Biochemist: The target is the tRNA threonylcarbamoyladenosine biosynthesis protein TsaE from Eubacteriales: MIGNNIGRNAKPDDVICLVGDLGVGKTIITKGIAEALRINENITSPTFTIVNEYEGVNLNLYHFDTYRIVDENEMWEIGFEEYLYKKGICVIEWADTIKNLIPKNSIWIYIEKDLSKGEEYRKITIEN

The starting binder is a nanobody, numbered sequentially along its chain: EVQLVESGGGLVQAGGSLRLSCVASGITISNNILAWYRQPPGNERDWVATILATLTFYADSVKGRFTVSRDNAKNTLYLQMNSLEPEDTATYYCWDLLRDIWGQGTLVTVSS

Predicted starting complex, target first:
């Protein structure tokens, strides 16, 4: 099938990195992933706790907000490396602040506004 | 102006197959997060599948039978539905998650 792109199933230990300014839609994307994992709880950015854990039907969600991280030792204190292998999906808002700690095979989603194209416009760039 | 238009629905016997299409305009399919939902008669919309970057997520009720794919040249999202069951009878909708935009839907009826 020339031109067809069949994606792959999400699997344990997948890491999804969301980068973009405040209000571009990072948490909206996280809520969409949570719905796909059949998580029944309200999703909020974990600004103070750095991580929130959610139990899904088959896969858990580990939702990070790393906006306030200035020293990678803060990530060690919450056991970040352990989460990468807990057989859930990690969704990391502001992941560029801890880029050195992110696995090479992680998915990076960059979300940008461009007000010259309207307030609802979003440019999305995806890197694997 | 972002628009999503679904097509490919119809009547099919149980065990059969259908491929639904969602043609997008105003966005690029490959650079967006899109989902399929369905609404069985008299019921609420149920999530079916999501494609995010190269990742796909499926509802347990459709895993192994349904496949989401994209055709970037045609700016079209597909839902290949195999081994259809009467419980799959519904109106199927394409959804742009970030913009909260729905298509108009396409009806699938699976007969016994």
């Amino acid at each position: 099938m020339i031109g067809n792109n069949i994606g792959r199933n999400a699997k344990p230990d997948d890491v999804i990195c969301l980068v973009g300014d405040l209000g571009v839609g990072k948490t909206i994307i996280t809520k969409g992933i949570a719905e796909a994992l059949r998580i029944n709880e309200n999703i909020t950015s974990p600004t103070f706790t750095i991580v929130n854990e959610y139990e899904g039907v088959n896969l858990n969600l580990y939702h990070f907000d790393t906006y306030r991280i200035v020293d990678e030792n803060e990530m060690w204190e919450i056991g970040f490396e352990e989460y990468l292998y807990k057989k859930g999906i990690c969704v990391i808002e502001w992941a560029d602040t801890i880029k050195n700690l992110i696995p090479k095979n992680s998915i990076w989603i960059y979300i940008e506004k461009d007000l010259s194209k309207g307030e609802e416009y979003r440019k999305i760039t995806i890197e694997n | 102006e972002v628009q999503l238009v679904e097509s490919g629905g119809g009547l099919v016997q149980a065990g059969g197959s259908l491929r639904l299409s969602c043609v997008a305009s105003g966005i690029t399919i490959s650079n967006n997060i899109l989902a399929w939902y369905r609404q069985p008669p008299g019921n609420e919309r149920d999530w079916v599948a999501t494609i995010l970057a190269t990742l796909t997520f499926y509802a347990d009720s459709v895993k192994g039978r349904f496949t989401v794919s994209r055709d970037n040249a045609k700016n079209t999202l597909y839902l290949q539905m195999n081994s259809l069951e009467p419980e799959d009878t519904a109106t199927y909708y394409c959804w742009d998650l970030l913009r909260d935009i729905w298509g108009q839907g396409t009806l699938v009826t699976v007969s016994s």

Where do they meet?

Structural biologist: On a largely hydrophobic target surface, formed by the helix spanning Ile28 to Leu37, strand residues including Ile16, Ile107 and Ile124, and the loop around Arg8. The binder uses mainly CDR2 and CDR3. All structures and outcomes here are computed predictions, with no binding measurements behind them.

Biochemist: Would the Ser30Ile/Leu55Phe variant bind less well than the starting design?

Structural biologist: Yes, much less well by prediction, with no reliable pose. Ser30 in CDR1 only grazes target Ile126, whereas Leu55 in CDR2 nestles among target Arg8, Asp14, Ile16 and Ile107. A ring may crowd that space, but this trial cannot separate the two mutations.

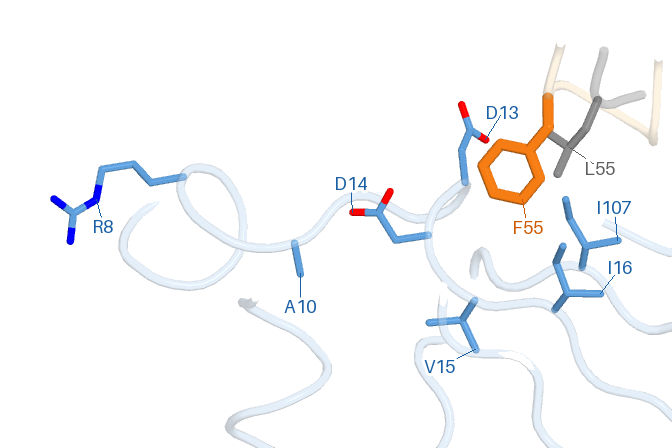
Leu55Phe near target Arg8, Asp14, Ile16 and Ile107, with the old side chain gray, the new one orange and target residues blue. In every panel, a dashed line is a polar contact in that particular model; the description keeps to bonds found in a majority of the models.

Biochemist: Would you call Asn31His a stronger or weaker binder?

Structural biologist: Weaker, as modelled. Either CDR1 side chain just brushes target Ile124 and Ile126. Binder Phe57 loses contact with target Ile33, but the local contacts do not explain the decline.

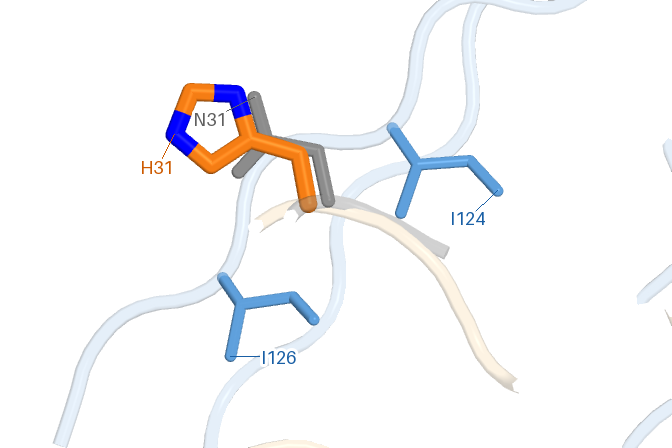
Asn31His beside target Ile124 and Ile126.

Biochemist: Is Leu98Met likely to be harmful?

Structural biologist: No, it is predicted to be neutral, and the parent sequence stays. Leu98 in CDR3 lies against target Gly25, Ile28, Ile29, Arg122 and Ile124. Methionine gives up Ile28 and Arg122, while binder Trp47 gains target Arg38. A flexible hydrophobic chain seems an adequate substitute.

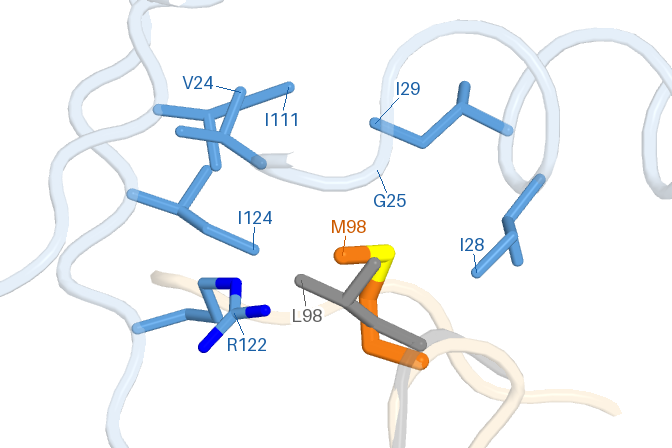
Leu98Met among target Gly25, Ile28, Ile29, Arg122 and Ile124.

Biochemist: What consequence does Leu97Arg/Leu98Ile have?

Structural biologist: Predicted binding becomes far weaker, and the pose is uncertain. Leu97 in CDR3 covers target Ile28, Ile29 and Gly32. Arginine would put a charge on that nonpolar patch, and isoleucine moves the branch point next door. Either could contribute.

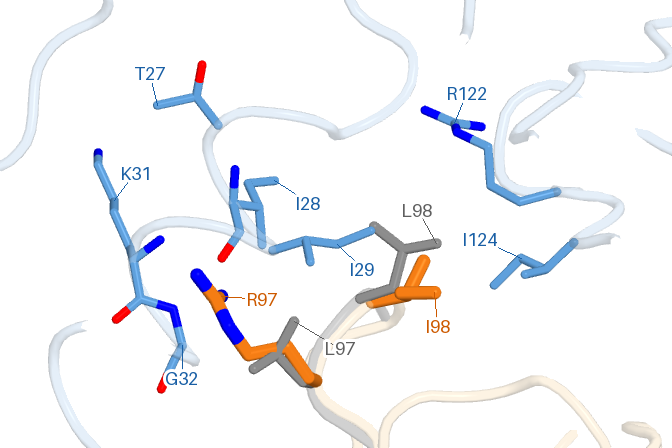
Leu97Arg/Leu98Ile laid onto the earlier pose, near target Ile28, Ile29, Gly32 and Ile124.

Biochemist: Is Leu55Asp a poorer binder than the parent sequence?

Structural biologist: Yes, far poorer in the prediction, which finds no convincing placement. Aspartate probably pays heavily for burying its charge against target Ile16 and Ile107, and target Asp14 may repel it.

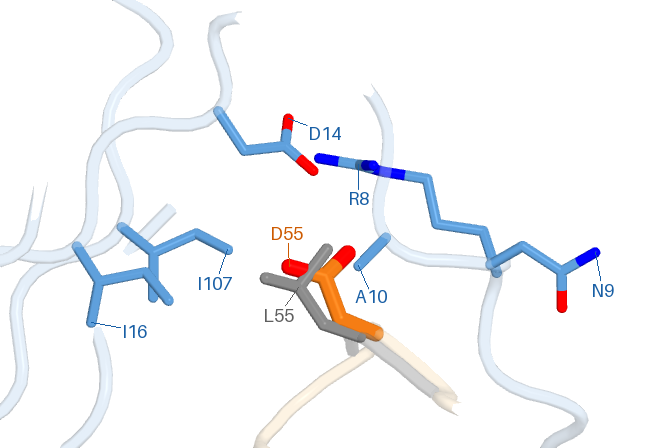
Leu55Asp laid onto the earlier pose, near target Asp14, Ile16 and Ile107.

Biochemist: What is your best estimate: does Arg99Glu strengthen, weaken or preserve binding?

Structural biologist: It weakens it greatly, by this estimate, leaving no dependable pose. Arg99 in CDR3 hydrogen-bonds to the backbone of target Arg122. Glutamate cannot donate such a bond from its side chain, and may be repelled by target Glu120.

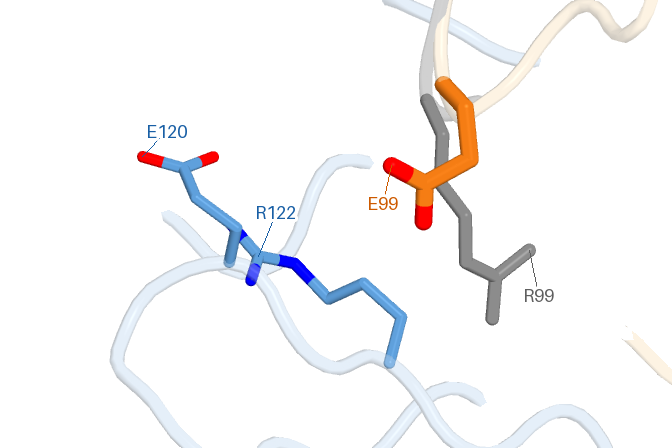
Arg99Glu with target Glu120 and Arg122.

Biochemist: Would Leu97Asn bind less well than the parent sequence?

Structural biologist: Yes, the prediction is far worse, with no settled pose. Asparagine is close to leucine in size, so its polarity probably makes it a poor cover for target Ile28 and Ile29.

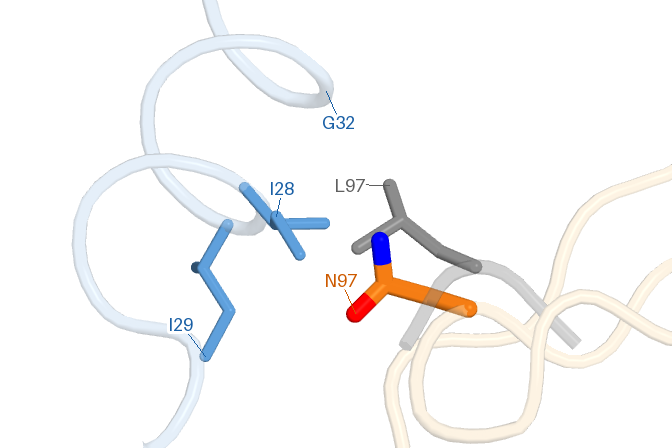
Leu97Asn laid onto the earlier pose, by target Ile28, Ile29 and Gly32.

Biochemist: Would Leu98Gly make a stronger or weaker binder?

Structural biologist: A much weaker one, computationally, whose position is unclear. Removing the side chain presumably empties the space between target Ile29 and Ile124, which methionine can still occupy.

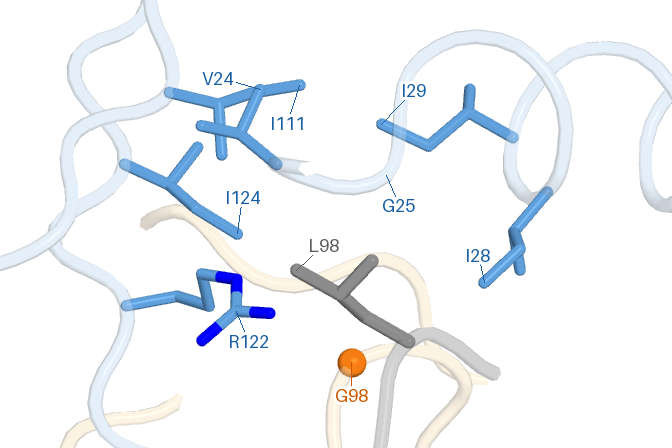
Leu98Gly laid onto the earlier pose, near target Ile28, Ile29 and Ile124.

Biochemist: Is Thr54Ile likely to harm binding?

Structural biologist: No, it is predicted to help, and joins the parent sequence. This CDR2 residue keeps its backbone hydrogen bond with target Arg8 and now reaches target Ile107 and Asn128. The added hydrophobic surface plausibly explains the gain. Elsewhere, binder Leu55 picks up target Ala10, while binder Tyr58 loosens from target Asn9.

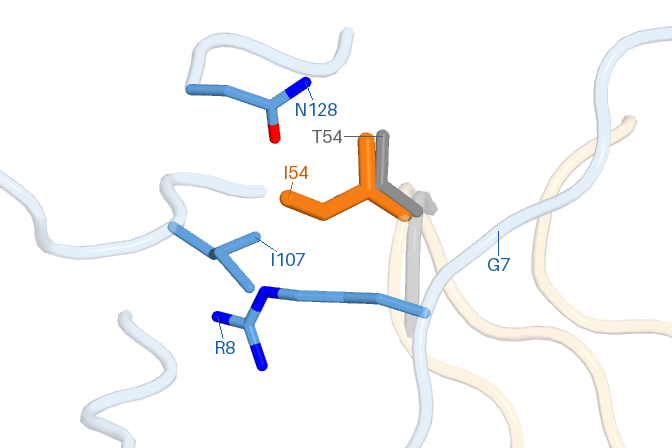
Thr54Ile with target Arg8, Ile107 and Asn128.

Biochemist: What does Leu97Gly do to binding?

Structural biologist: Binding is expected to become much weaker. Of leucine's helix contacts, only a faint touch on target Ile28 survives. A few contacts form elsewhere, but binder Leu98 loses target Ile28, Leu52 loses target Ile16, and Arg99 loses its hydrogen bond. Leu97 may therefore help seat its neighbors.

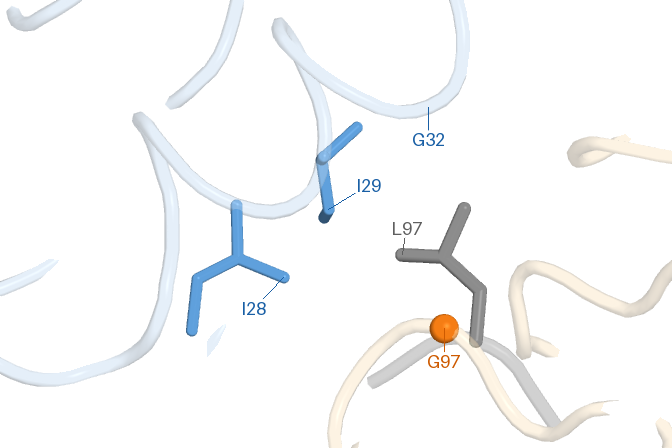
Leu97Gly facing target Ile28, Ile29 and Gly32.

Biochemist: Is Ser30Trp a poorer binder than the parent sequence?

Structural biologist: No, it is modelled as better, and is carried forward. Serine has no steady target contact here, and tryptophan only skims target Asn5 and Ile126, so the contacts leave the gain largely unexplained.

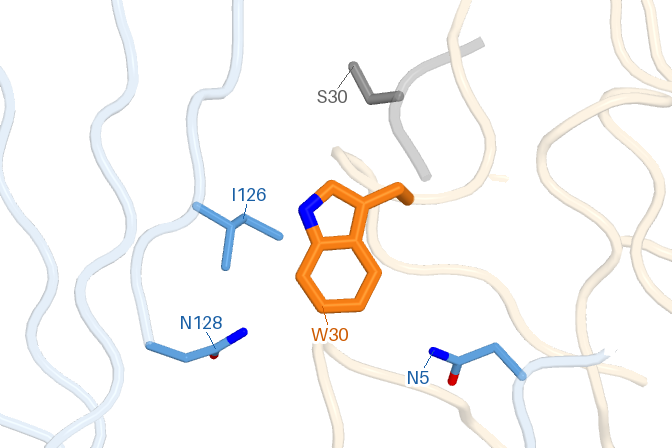
Ser30Trp near target Asn5, Ile126 and Asn128, with the old binder laid onto the new pose.

Biochemist: By your estimate, does Leu98Phe strengthen, weaken or preserve binding?

Structural biologist: It weakens it sharply, by this estimate. In the current parent sequence, Leu98 contacts target Gly25, Arg122 and Ile124. Phenylalanine keeps those and adds Ile29, so the contacts do not account for the loss.

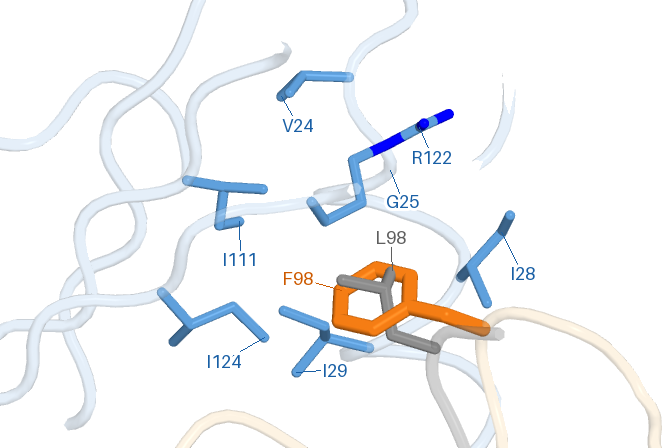
Leu98Phe among target Gly25, Ile29, Arg122 and Ile124.

Biochemist: Would Phe57Ile/Leu97Phe bind less well than the parent sequence?

Structural biologist: Yes, far less well as predicted, with no trustworthy pose. Phe57 in CDR2 spans target Ala10, Ala36, Leu37 and Ile89. Isoleucine might underfill that hollow, or a ring at 97 might crowd the helix; this trial cannot say which.

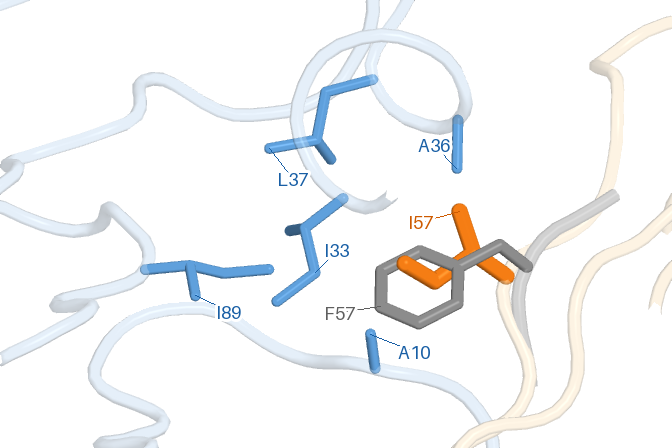
Phe57Ile near target Ala10, Ala36, Leu37 and Ile89.

Biochemist: Would you call Thr56Met stronger or weaker?

Structural biologist: Weaker, in the model. Methionine at this CDR2 position keeps the backbone pairing with target Arg8 and Ala10 and leans on Gly7 and Arg8, but lacks threonine's additional hydrogen bonds to Arg8 and Asn9. Binder framework residues Ser69 and Arg70 also let go of target Ile6 and Asn5. The small hydroxyl-bearing side chain apparently suits this loop better.

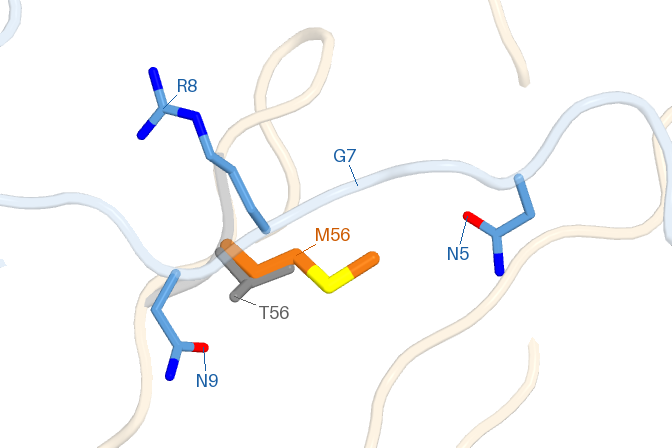
Thr56Met beside target Gly7, Arg8 and Asn9.

Biochemist: Is Tyr58Trp/Leu98Phe likely to be harmful?

Structural biologist: No, the pair is predicted to be beneficial, and both enter the parent sequence. In CDR2, Trp58 hydrogen-bonds to target Asn9, which tyrosine only brushed. Phe98 retains leucine's contacts and adds target Ile28, Ile29 and Ile111. Binder Asn31 gains a hydrogen bond to the target Ile126 backbone, though binder Thr56 loses one to Arg8. Since Leu98Phe alone is unfavorable, the gain appears to need Trp58, perhaps through a shifted pose that accommodates the ring. Trp58 has no trial of its own.

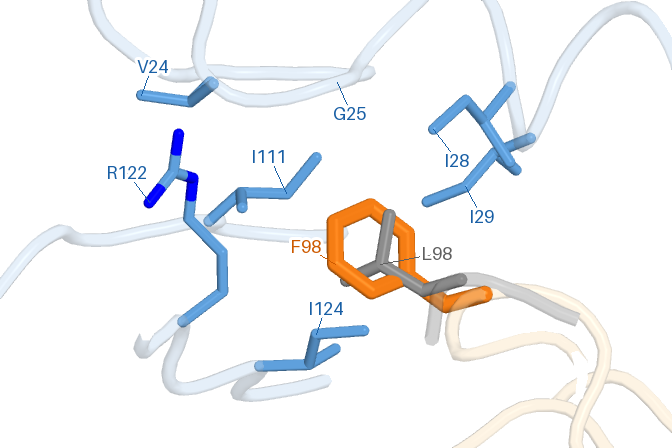
Leu98Phe among target Ile28, Ile29, Ile111 and Ile124.

Biochemist: What consequence does Leu55Tyr/Phe57Trp have?

Structural biologist: Computed binding becomes far weaker, and no pose is convincing. Leu55 sits against target Ile16 and Ile107, and Phe57 against Ile33, Ala36 and Leu37, with both touching Ala10. Enlarging the two may overfill this region, though neither can be blamed individually.

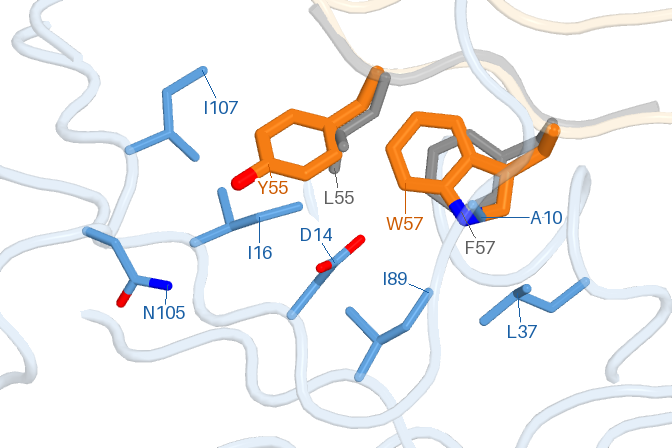
Leu55Tyr/Phe57Trp near target Ala10, Ile16, Leu37 and Ile107.

Biochemist: Is Leu97Arg alone a poorer binder than the parent sequence?

Structural biologist: Yes, much poorer by prediction, and it cannot be placed reliably. Leucine here rests on target Ile28 and Gly32. As with asparagine, a polar group seems ill suited to that surface, and this time no second mutation clouds the result.

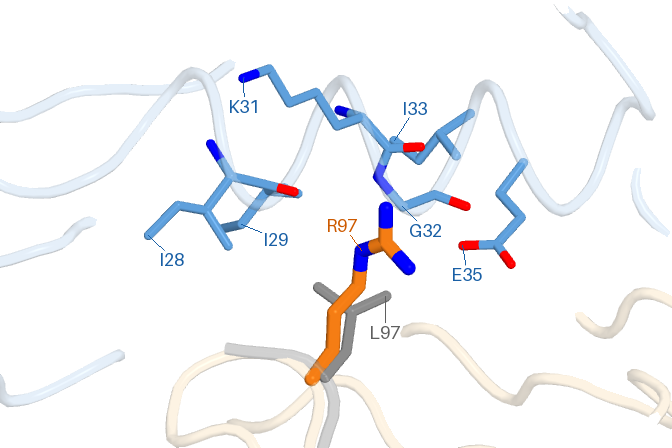
Leu97Arg laid onto the earlier pose, near target Ile28, Lys31, Gly32 and Glu35.

Biochemist: Which design is best overall?

Structural biologist: The one carrying Ser30Trp/Thr54Ile/Tyr58Trp/Leu98Phe, predicted to bind far better than the start, with a confidently modelled interface.

Its sequence is: EVQLVESGGGLVQAGGSLRLSCVASGITIWNNILAWYRQPPGNERDWVATILAILTFWADSVKGRFTVSRDNAKNTLYLQMNSLEPEDTATYYCWDLFRDIWGQGTLVTVSS

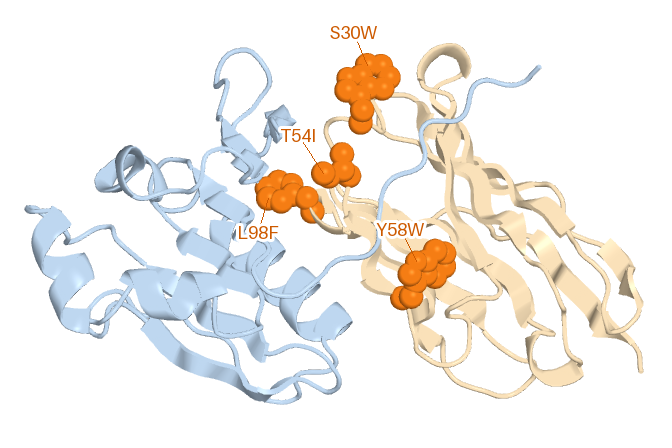
The final complex, with the target pale blue, the binder pale orange and the side chains that differ from the start as orange spheres.

Biochemist: So what does this target want from a binder?

Structural biologist: The predictions favor hydrophobic anchors in two regions. In CDR2, Leu55 and Phe57 fill the space between the target's strands and helix, while Ile54 and Thr56 pair through their backbones with its Arg8 loop. In CDR3, Leu97 covers the helix, position 98 needs a substantial nonpolar side chain, and Arg99 bonds to the target Arg122 backbone. Phenylalanine at 98 is favored only alongside Trp58. At the edge, Trp30 is preferred to serine and Asn31 to histidine.

They disfavor aspartate at 55, polar residues at 97, glycine at 97 or 98, glutamate at 99 and methionine at 56. Larger rings at 55, 57 and 97 also look risky, although that evidence comes only from paired mutations.